Substitutions in a nanobody against the molybdopterin synthase sulfur carrier subunit

The target is the molybdopterin synthase sulfur carrier subunit from Pseudomonadota.

Target sequence: MARVILTRSFADLYAKGQVEHDVPGLRVRHLVRVLDERFPGIGRYLEDGVAVAIDGVMHQNAFLEEVGLNSEVCFMPAIEGG

Starting nanobody, numbered sequentially rather than by an antibody scheme: EVQLVESGGGLVQPGGSLTLSCAASGSTSNIEAMAWYRQAPGKKRELVAGILDSGFALYMDSVKGRFTISRDNAKNSVYLQMNSLRAEDTAVYYCAAKDVDPFGPRYTYWGQGTLVTVSS

Co-folded model of the target and the binder:
């Protein structure tokens, strides 16, 4: 399973305060779908306006990127802009 | 309100190292992420490295393995260790912080920047 890491704000607003999640999936978009099933409504916020890192490396179009069995996937709100 | 003060920029030879520091002060309890951005002349500002309040770090691909972001919670400070510097790393480096206020506007705070020049 991938280890999904949310910011505190996403966790507080959408995931009942849980920052770290073990999520099955082969691609980032699959992780987003599973999280949306667990926490309805979170998916649209994870699909847009976020920076995504896989195993510590930022990806521009991460949504379709593959994830490893033990990958860490971090969703961070885009800091650029106000 | 959050104030960010960068330091540590300077002139360095290719292959050299620098450590940038960013001290946060003010209402820092709601900062969920801090990051270093850089902007070279004529280029868009780009995210170099970030760190979450959980300690999770992330990097742009071109700096991973050379740069390390870290934080000191006691000092409300974030550091960027830059090793194996290259000419293309020349830029003004900015510290940024993302504040989370569920009852008000969301703010991104920026420092004034510190110049890093990599030149022989």
């Amino acid at each position: 399973m991938a280890r999904v890491i949310l910011t505190r704000s996403f966790a507080d607003l959408y995931a009942k305060g849980q920052v770290e999640h073990d999520v099955p999936g082969l691609r980032v978009r699959h992780l987003v779908r599973v999280l949306d099933e667990r926490f309805p409504g979170i998916g649209r916020y994870l699909e847009d306006g976020v920076a995504v890192a896989i195993d510590g490396v930022m990806h521009q179009n991460a949504f379709l990127e593959e994830v490893g069995l033990n990958s860490e996937v971090c969703f961070m709100p885009a800091i650029e802009g106000g | 309100e959050v104030q960010l003060v960068e330091s540590g920029g300077g002139l360095v030879q290719p292959g050299g190292s620098l450590t940038l520091s960013c001290a946060a002060s003010g209402s820092t309890s709601n900062i969920e992420a801090m990051a270093w951005y850089r902007q070279a002349p004529g280029k868009k500002r780009e995210l170099v490295a970030g760190i979450l309040d959980s300690g999770f770090a992330l990097y742009m691909d071109s700096v991973k393995g050379r740069f390390t972001i870290s934080r000191d919670n006691a000092k409300n400070s974030v550091y960027l260790q830059m090793n194996s510097l290259r000419a293309e790393d020349t830029a003004v480096y900015y510290c940024a912080a993302k504040d989370v206020d569920p009852f008000g506007p969301r703010y991104t705070y920026w420092g004034q920047g510190t110049l890093v020049t990599v030149s022989s």

All structures and changes in binding described here come from computation, not experiment.

What does T108→D in the binder's CDR3 do? Predicted affinity rises, and this design becomes the incumbent, the one that further substitutions build on. Threonine lay against target I79, whereas aspartate has no steady partner. Elsewhere, binder F103 gains target S9 and F10, so the benefit may be indirect.

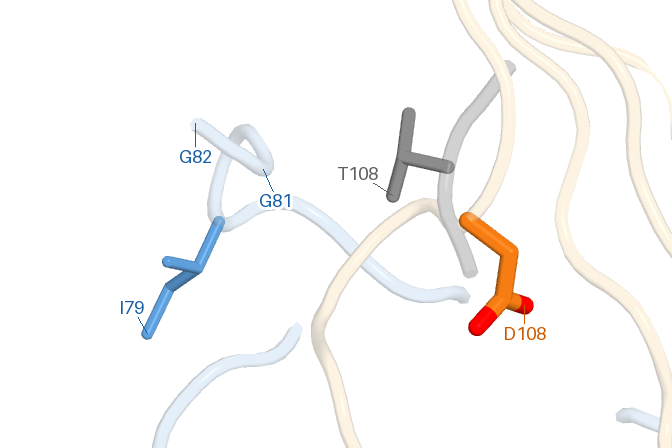
T108→D near target I79, G81 and G82, with the old side chain gray, the new one orange and target residues blue. Throughout, dashed lines are the polar contacts of just the one model drawn; the description keeps to bonds found in a majority of the models.

How does A33→Y in CDR1 fare? It ranks lower than the incumbent. Alanine only grazed target M76, while tyrosine covers M76 and I79 and hydrogen-bonds to the backbone of P77 and I79. However, binder E32 loses contacts with target R8 and S9, and binder L52 leaves M76, suggesting that the ring fits at its neighbors' expense.

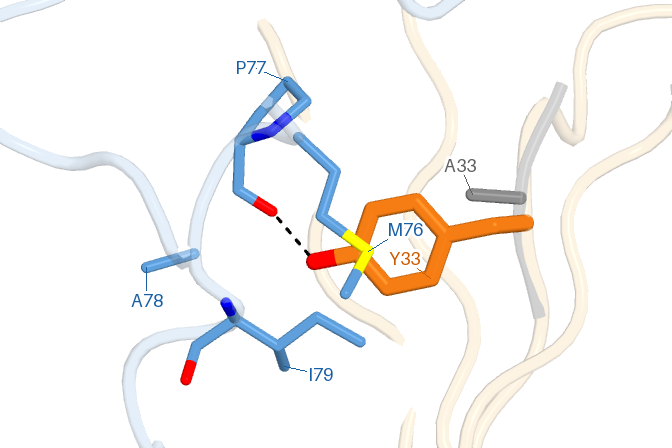
A33→Y beside target M76, P77, A78 and I79.

What about A33→Y + D53→E + L58→A, spanning CDR1 and CDR2? The set is predicted to be neutral and is not kept. The pose shifts, with binder Y33 against target M76, P77 and I79. Binder position 53 loses its salt bridge to target R8, and the smaller A58 keeps target M58 but trades A53, C74 and M76 for G56. Gains and losses may cancel.

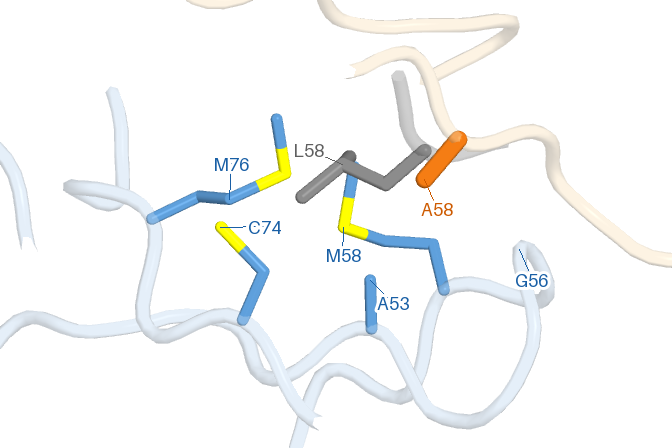
L58→A among target A53, G56, M58, C74 and M76.

Where does A33→Y + D53→E + F56→V land? Predicted affinity falls. Binder Y33 again covers target M76, P77 and I79, and E53 preserves the bridge to target R8. In CDR2, F56 rested on target I5 and E20, but valine merely brushes E72. No single substitution can be blamed.

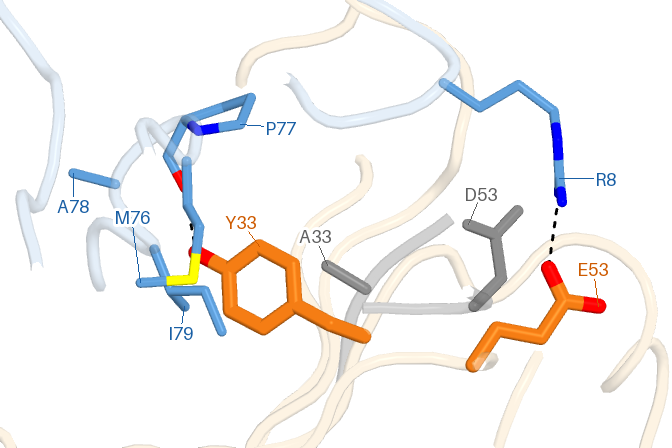
A33→Y + D53→E with target R8, M76, P77 and I79.

What follows from A33→W + G50→V + L58→T? The design ranks far lower and cannot be placed reliably on the target. Binder A33 and G50 sat at the edge of target M76, so enlarging both may crowd it, while threonine offers less nonpolar surface than the leucine that lay across target M58 and M76.

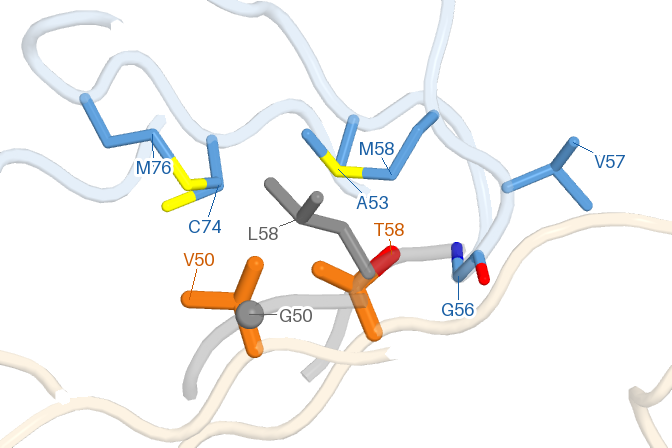
L58→T + G50→V near target A53, M58, C74 and M76.

How is N30→D + G50→R + D53→W, in CDR1 and CDR2, received? Predicted affinity decreases sharply, leaving no trustworthy pose. Binder N30 skimmed target R8, and D53 paired with its charge. Losing that pair could hurt, as could forcing a long, charged arginine beside nonpolar target M76.

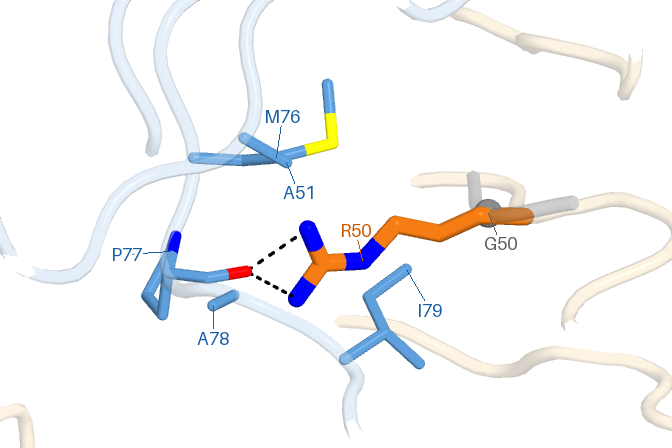
G50→R near target A51, M76, P77 and I79.

What happens with E32→F + F56→M + R106→L, one in each CDR? This round is predicted to be strongly deleterious, and the binding geometry is uncertain. Binder E32 hydrogen-bonded to target S9 and the backbone of R8 and S9, which a phenylalanine side chain cannot do. That is a plausible cause, though the other substitutions may contribute.

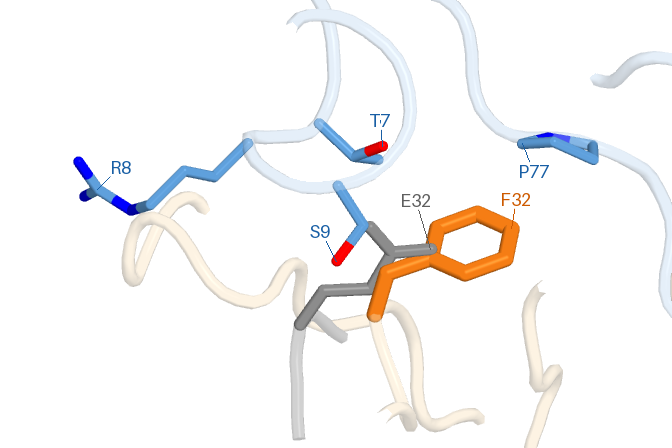
E32→F beside target T7, R8, S9 and P77.

Does I51→V + D53→E + R106→N change the ranking? Yes, it ranks lower. Binder positions 51 and 106 hardly touch the target before or after, and E53 still pairs with target R8. The cost may lie along CDR3, where F103, P105 and Y107 lose contacts with target Y45, G49 and P77, respectively.

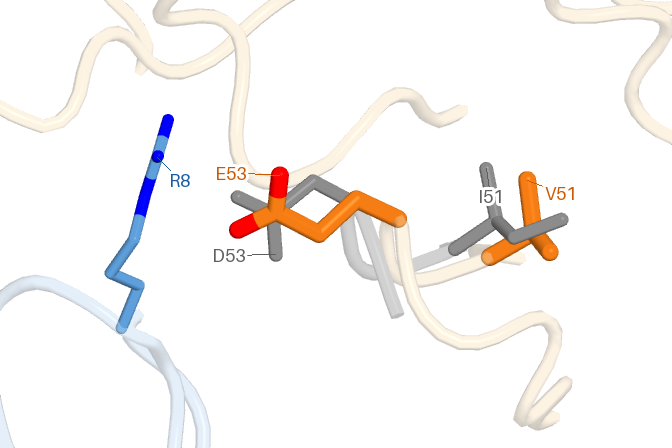
D53→E + I51→V with target R8.

What comes of D53→Y + F56→G + G104→L? Predicted affinity decreases. CDR2 gives up its salt bridge to target R8 and its ring against I5 and E20, and none of the new residues finds a lasting partner. A new hydrogen bond from binder S54 to the backbone of target L6 apparently fails to compensate.

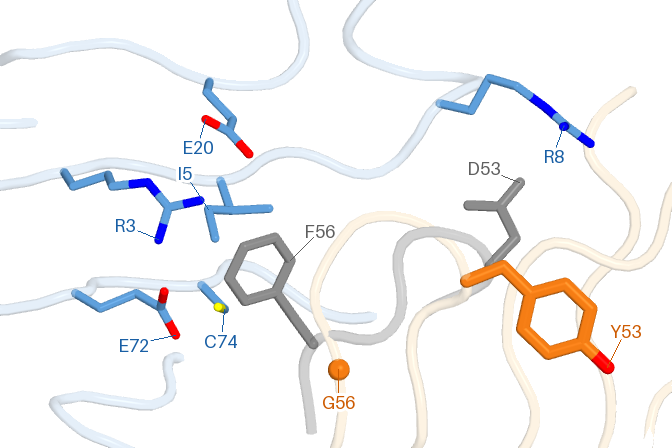
F56→G + D53→Y near target I5, R8, E20 and C74.

And F56→V by itself? It is predicted to be neutral, so the incumbent stays. Valine keeps target I5 and exchanges E20 for C74, suggesting that a smaller nonpolar side chain can stand in for the aromatic ring.

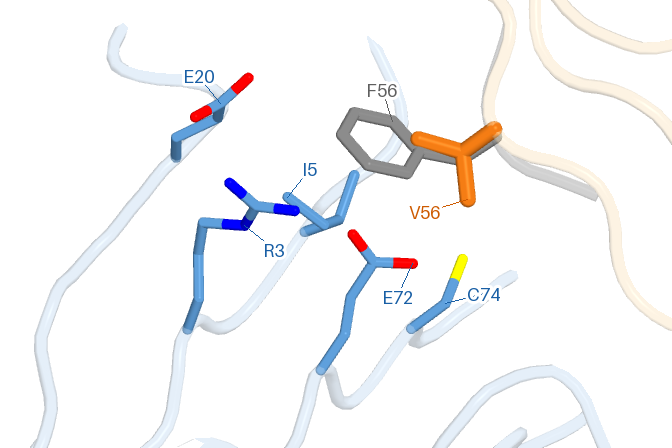
F56→V near target I5, E20, E72 and C74.

How does S29→G + L52→D + Y59→E compare? It ranks far lower, with no dependable pose. Binder S29 bonded to target R8, and binder Y59 to target G56 and M58, through backbone atoms that the replacements also have. Binder L52, however, lay on target C74 and M76, where burying a charge is probably costly.

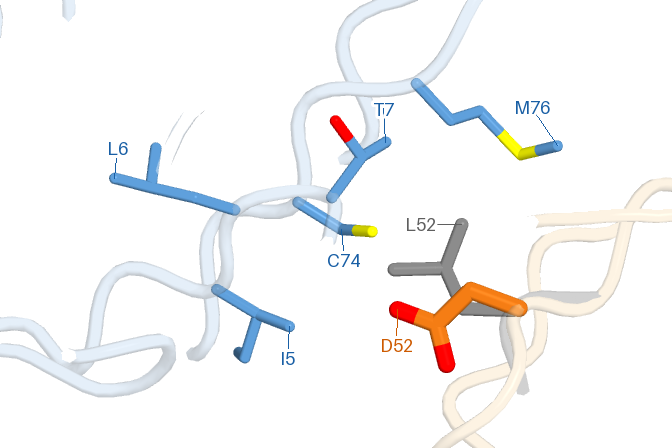
L52→D, with the variant laid onto the earlier pose, near target I5, T7, C74 and M76.

What is the effect of L52→F + S54→R + Y107→N? Predicted affinity falls steeply, and the new contacts cannot be resolved. Larger CDR2 side chains may crowd target I5, C74 and M76, while CDR3 loses the tyrosine that held target P77. This round cannot separate those effects.

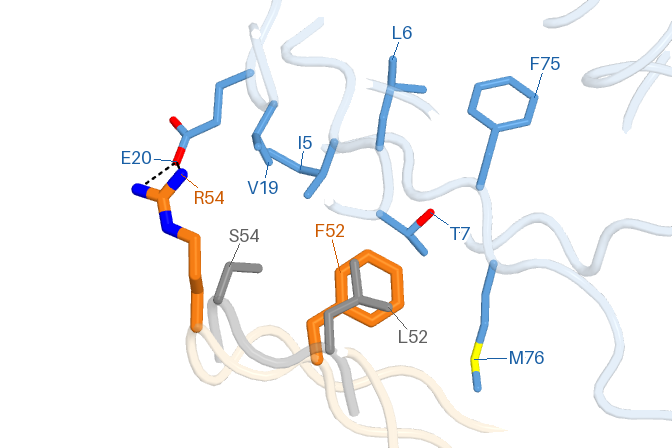
L52→F + S54→R near target I5, T7, E20 and M76.

What about P105→Y + R106→N + Y107→E, all in CDR3? The combination is predicted to be deleterious. Binder P105 rested on target G49 and I79, and binder Y107 on target P77, but neither replacement keeps a steady contact. Binder F103 also leaves target S9 and F10, as though the loop has loosened.

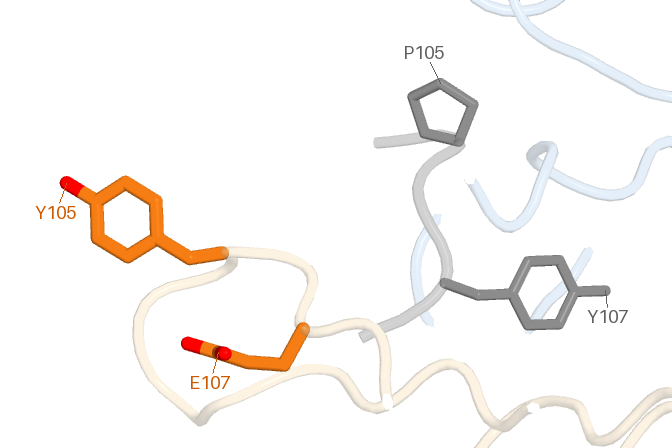
P105→Y + Y107→E, with the old binder laid onto the new pose and no target residue close enough to draw.

How does Y107→N do alone? It ranks lower. The shorter asparagine reproduces neither tyrosine's packing on target P77 nor its hydrogen bond to that backbone, and binder F103 again leaves target S9 and F10. Tyrosine may help anchor CDR3 in this incumbent.

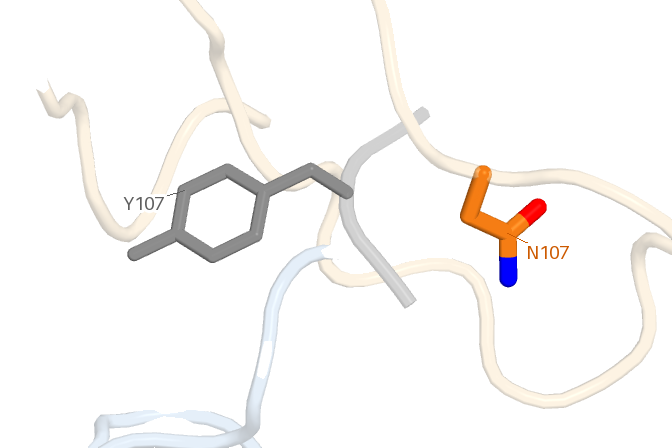
Y107→N, with the old binder laid onto the new pose and no target residue within drawing range.

What does D53→I do in CDR2? Predicted affinity falls greatly, and no reliable pose emerges. Isoleucine cannot form aspartate's salt bridge with target R8. Yet the bridge also vanished in a neutral round containing E53, so the branched, nonpolar replacement may itself be part of the problem.

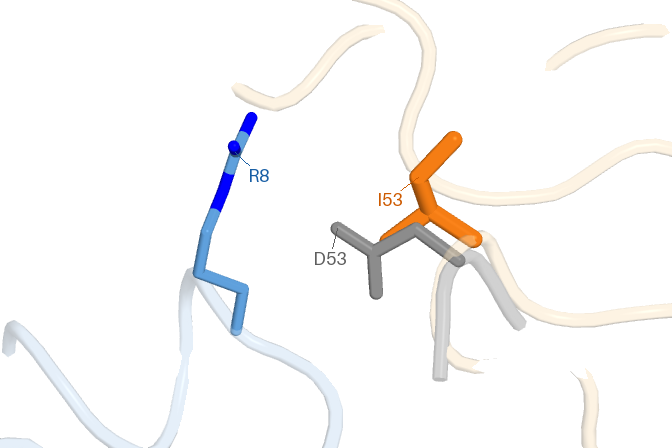
D53→I beside target R8.

Where does A33→Y + L58→A + D108→Y rank? It ranks higher and becomes the incumbent. In a shifted pose, binder Y33 covers target M76, P77 and I79, and binder A58 fits against target G56, M58 and M76. Where aspartate had no partner, Y108 lies on target I79 and E80 and hydrogen-bonds to the backbone of A78. Since Y33 alone ranked lower, its value seems to depend on its companions, perhaps because A58 lets the binder resettle.

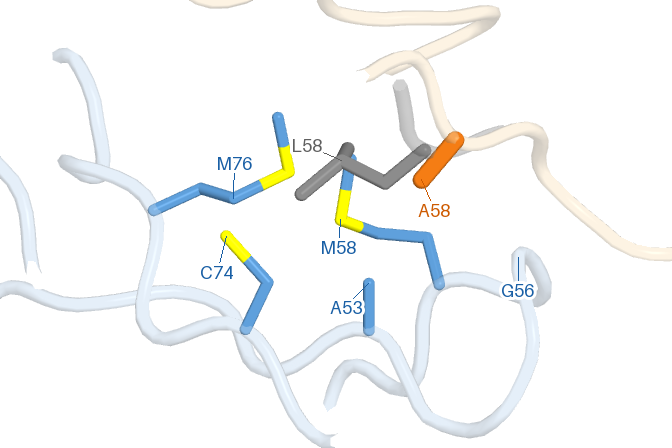
L58→A with target A53, G56, M58, C74 and M76.

What results from F56→P + F103→Y + Y108→D? Predicted affinity is about unchanged, and the incumbent stands. Binder P56 only skims the target, and Y103 loses phenylalanine's contact with target L13. Binder D108 keeps target I79 and bonds to the backbone of E80, though close to its like charge. A new hydrogen bond from binder K98 to the backbone of target A78 may offset the losses.

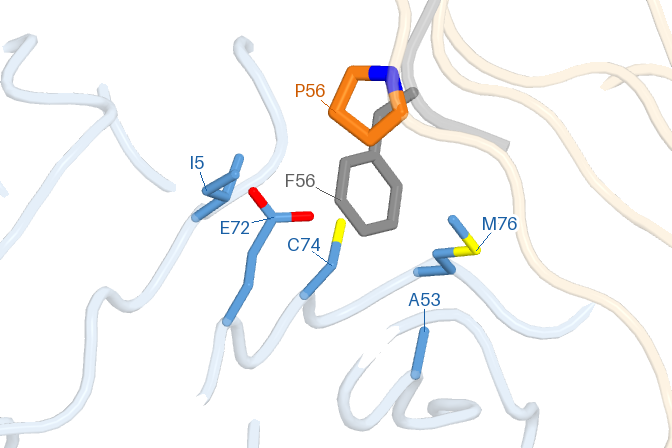
F56→P near target I5, E72, C74 and M76.

How does F56→V + V100→F + F103→G turn out? It is predicted to be beneficial and is kept. Binder position 56 moves from target I5 and E72 to C74. In CDR3, V100 only grazed target S9, whereas phenylalanine lies against R8 and S9, and G103 gives up target L13. The ring at position 100 may supply the gain, but no round isolates it.

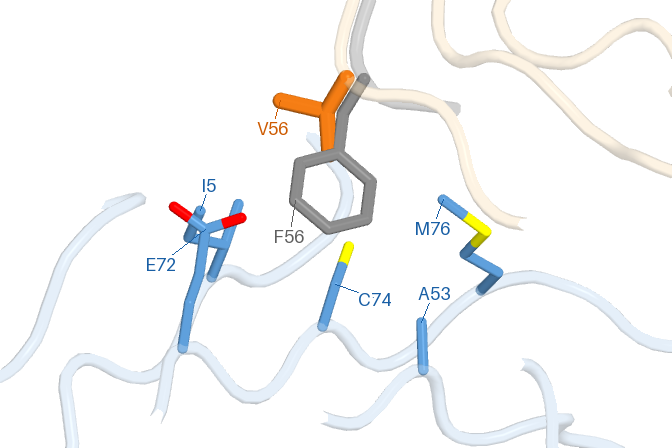
F56→V among target I5, A53, E72, C74 and M76.

This design is the best overall, carrying A33→Y + F56→V + L58→A + V100→F + F103→G + T108→Y. It ranks far higher than the start, and its interface is predicted with moderate confidence.

Final sequence: EVQLVESGGGLVQPGGSLTLSCAASGSTSNIEYMAWYRQAPGKKRELVAGILDSGVAAYMDSVKGRFTISRDNAKNSVYLQMNSLRAEDTAVYYCAAKDFDPGGPRYYYWGQGTLVTVSS

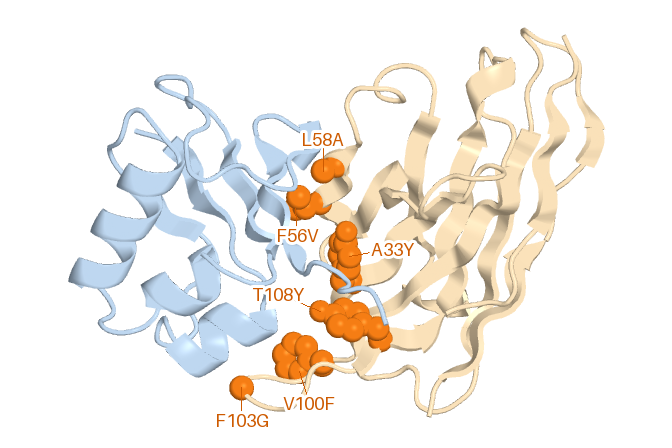
The final complex, with the target pale blue, the binder pale orange and side chains that differ from the start as orange spheres.

The predictions favor nonpolar and aromatic cover for target M76, P77 and I79, supplied chiefly by binder Y33, L52 and Y108 with framework Y37 and W110. Y33 is favored only in company, here with small A58 and aromatic Y108. Binder Y59 pairs its backbone with target G56 and M58, and a modest nonpolar side chain suffices at binder position 56. Around target R8 and S9, the predictions favor a hydrogen-bonding glutamate at binder position 32 and, less certainly, a ring at 100.

They disfavor isoleucine at binder position 53 and asparagine at 107, each tested alone in an earlier incumbent. On the weaker evidence of combined substitutions, they also disfavor enlarging binder G50, putting charge or extra bulk at position 52, and removing the polar group at 32.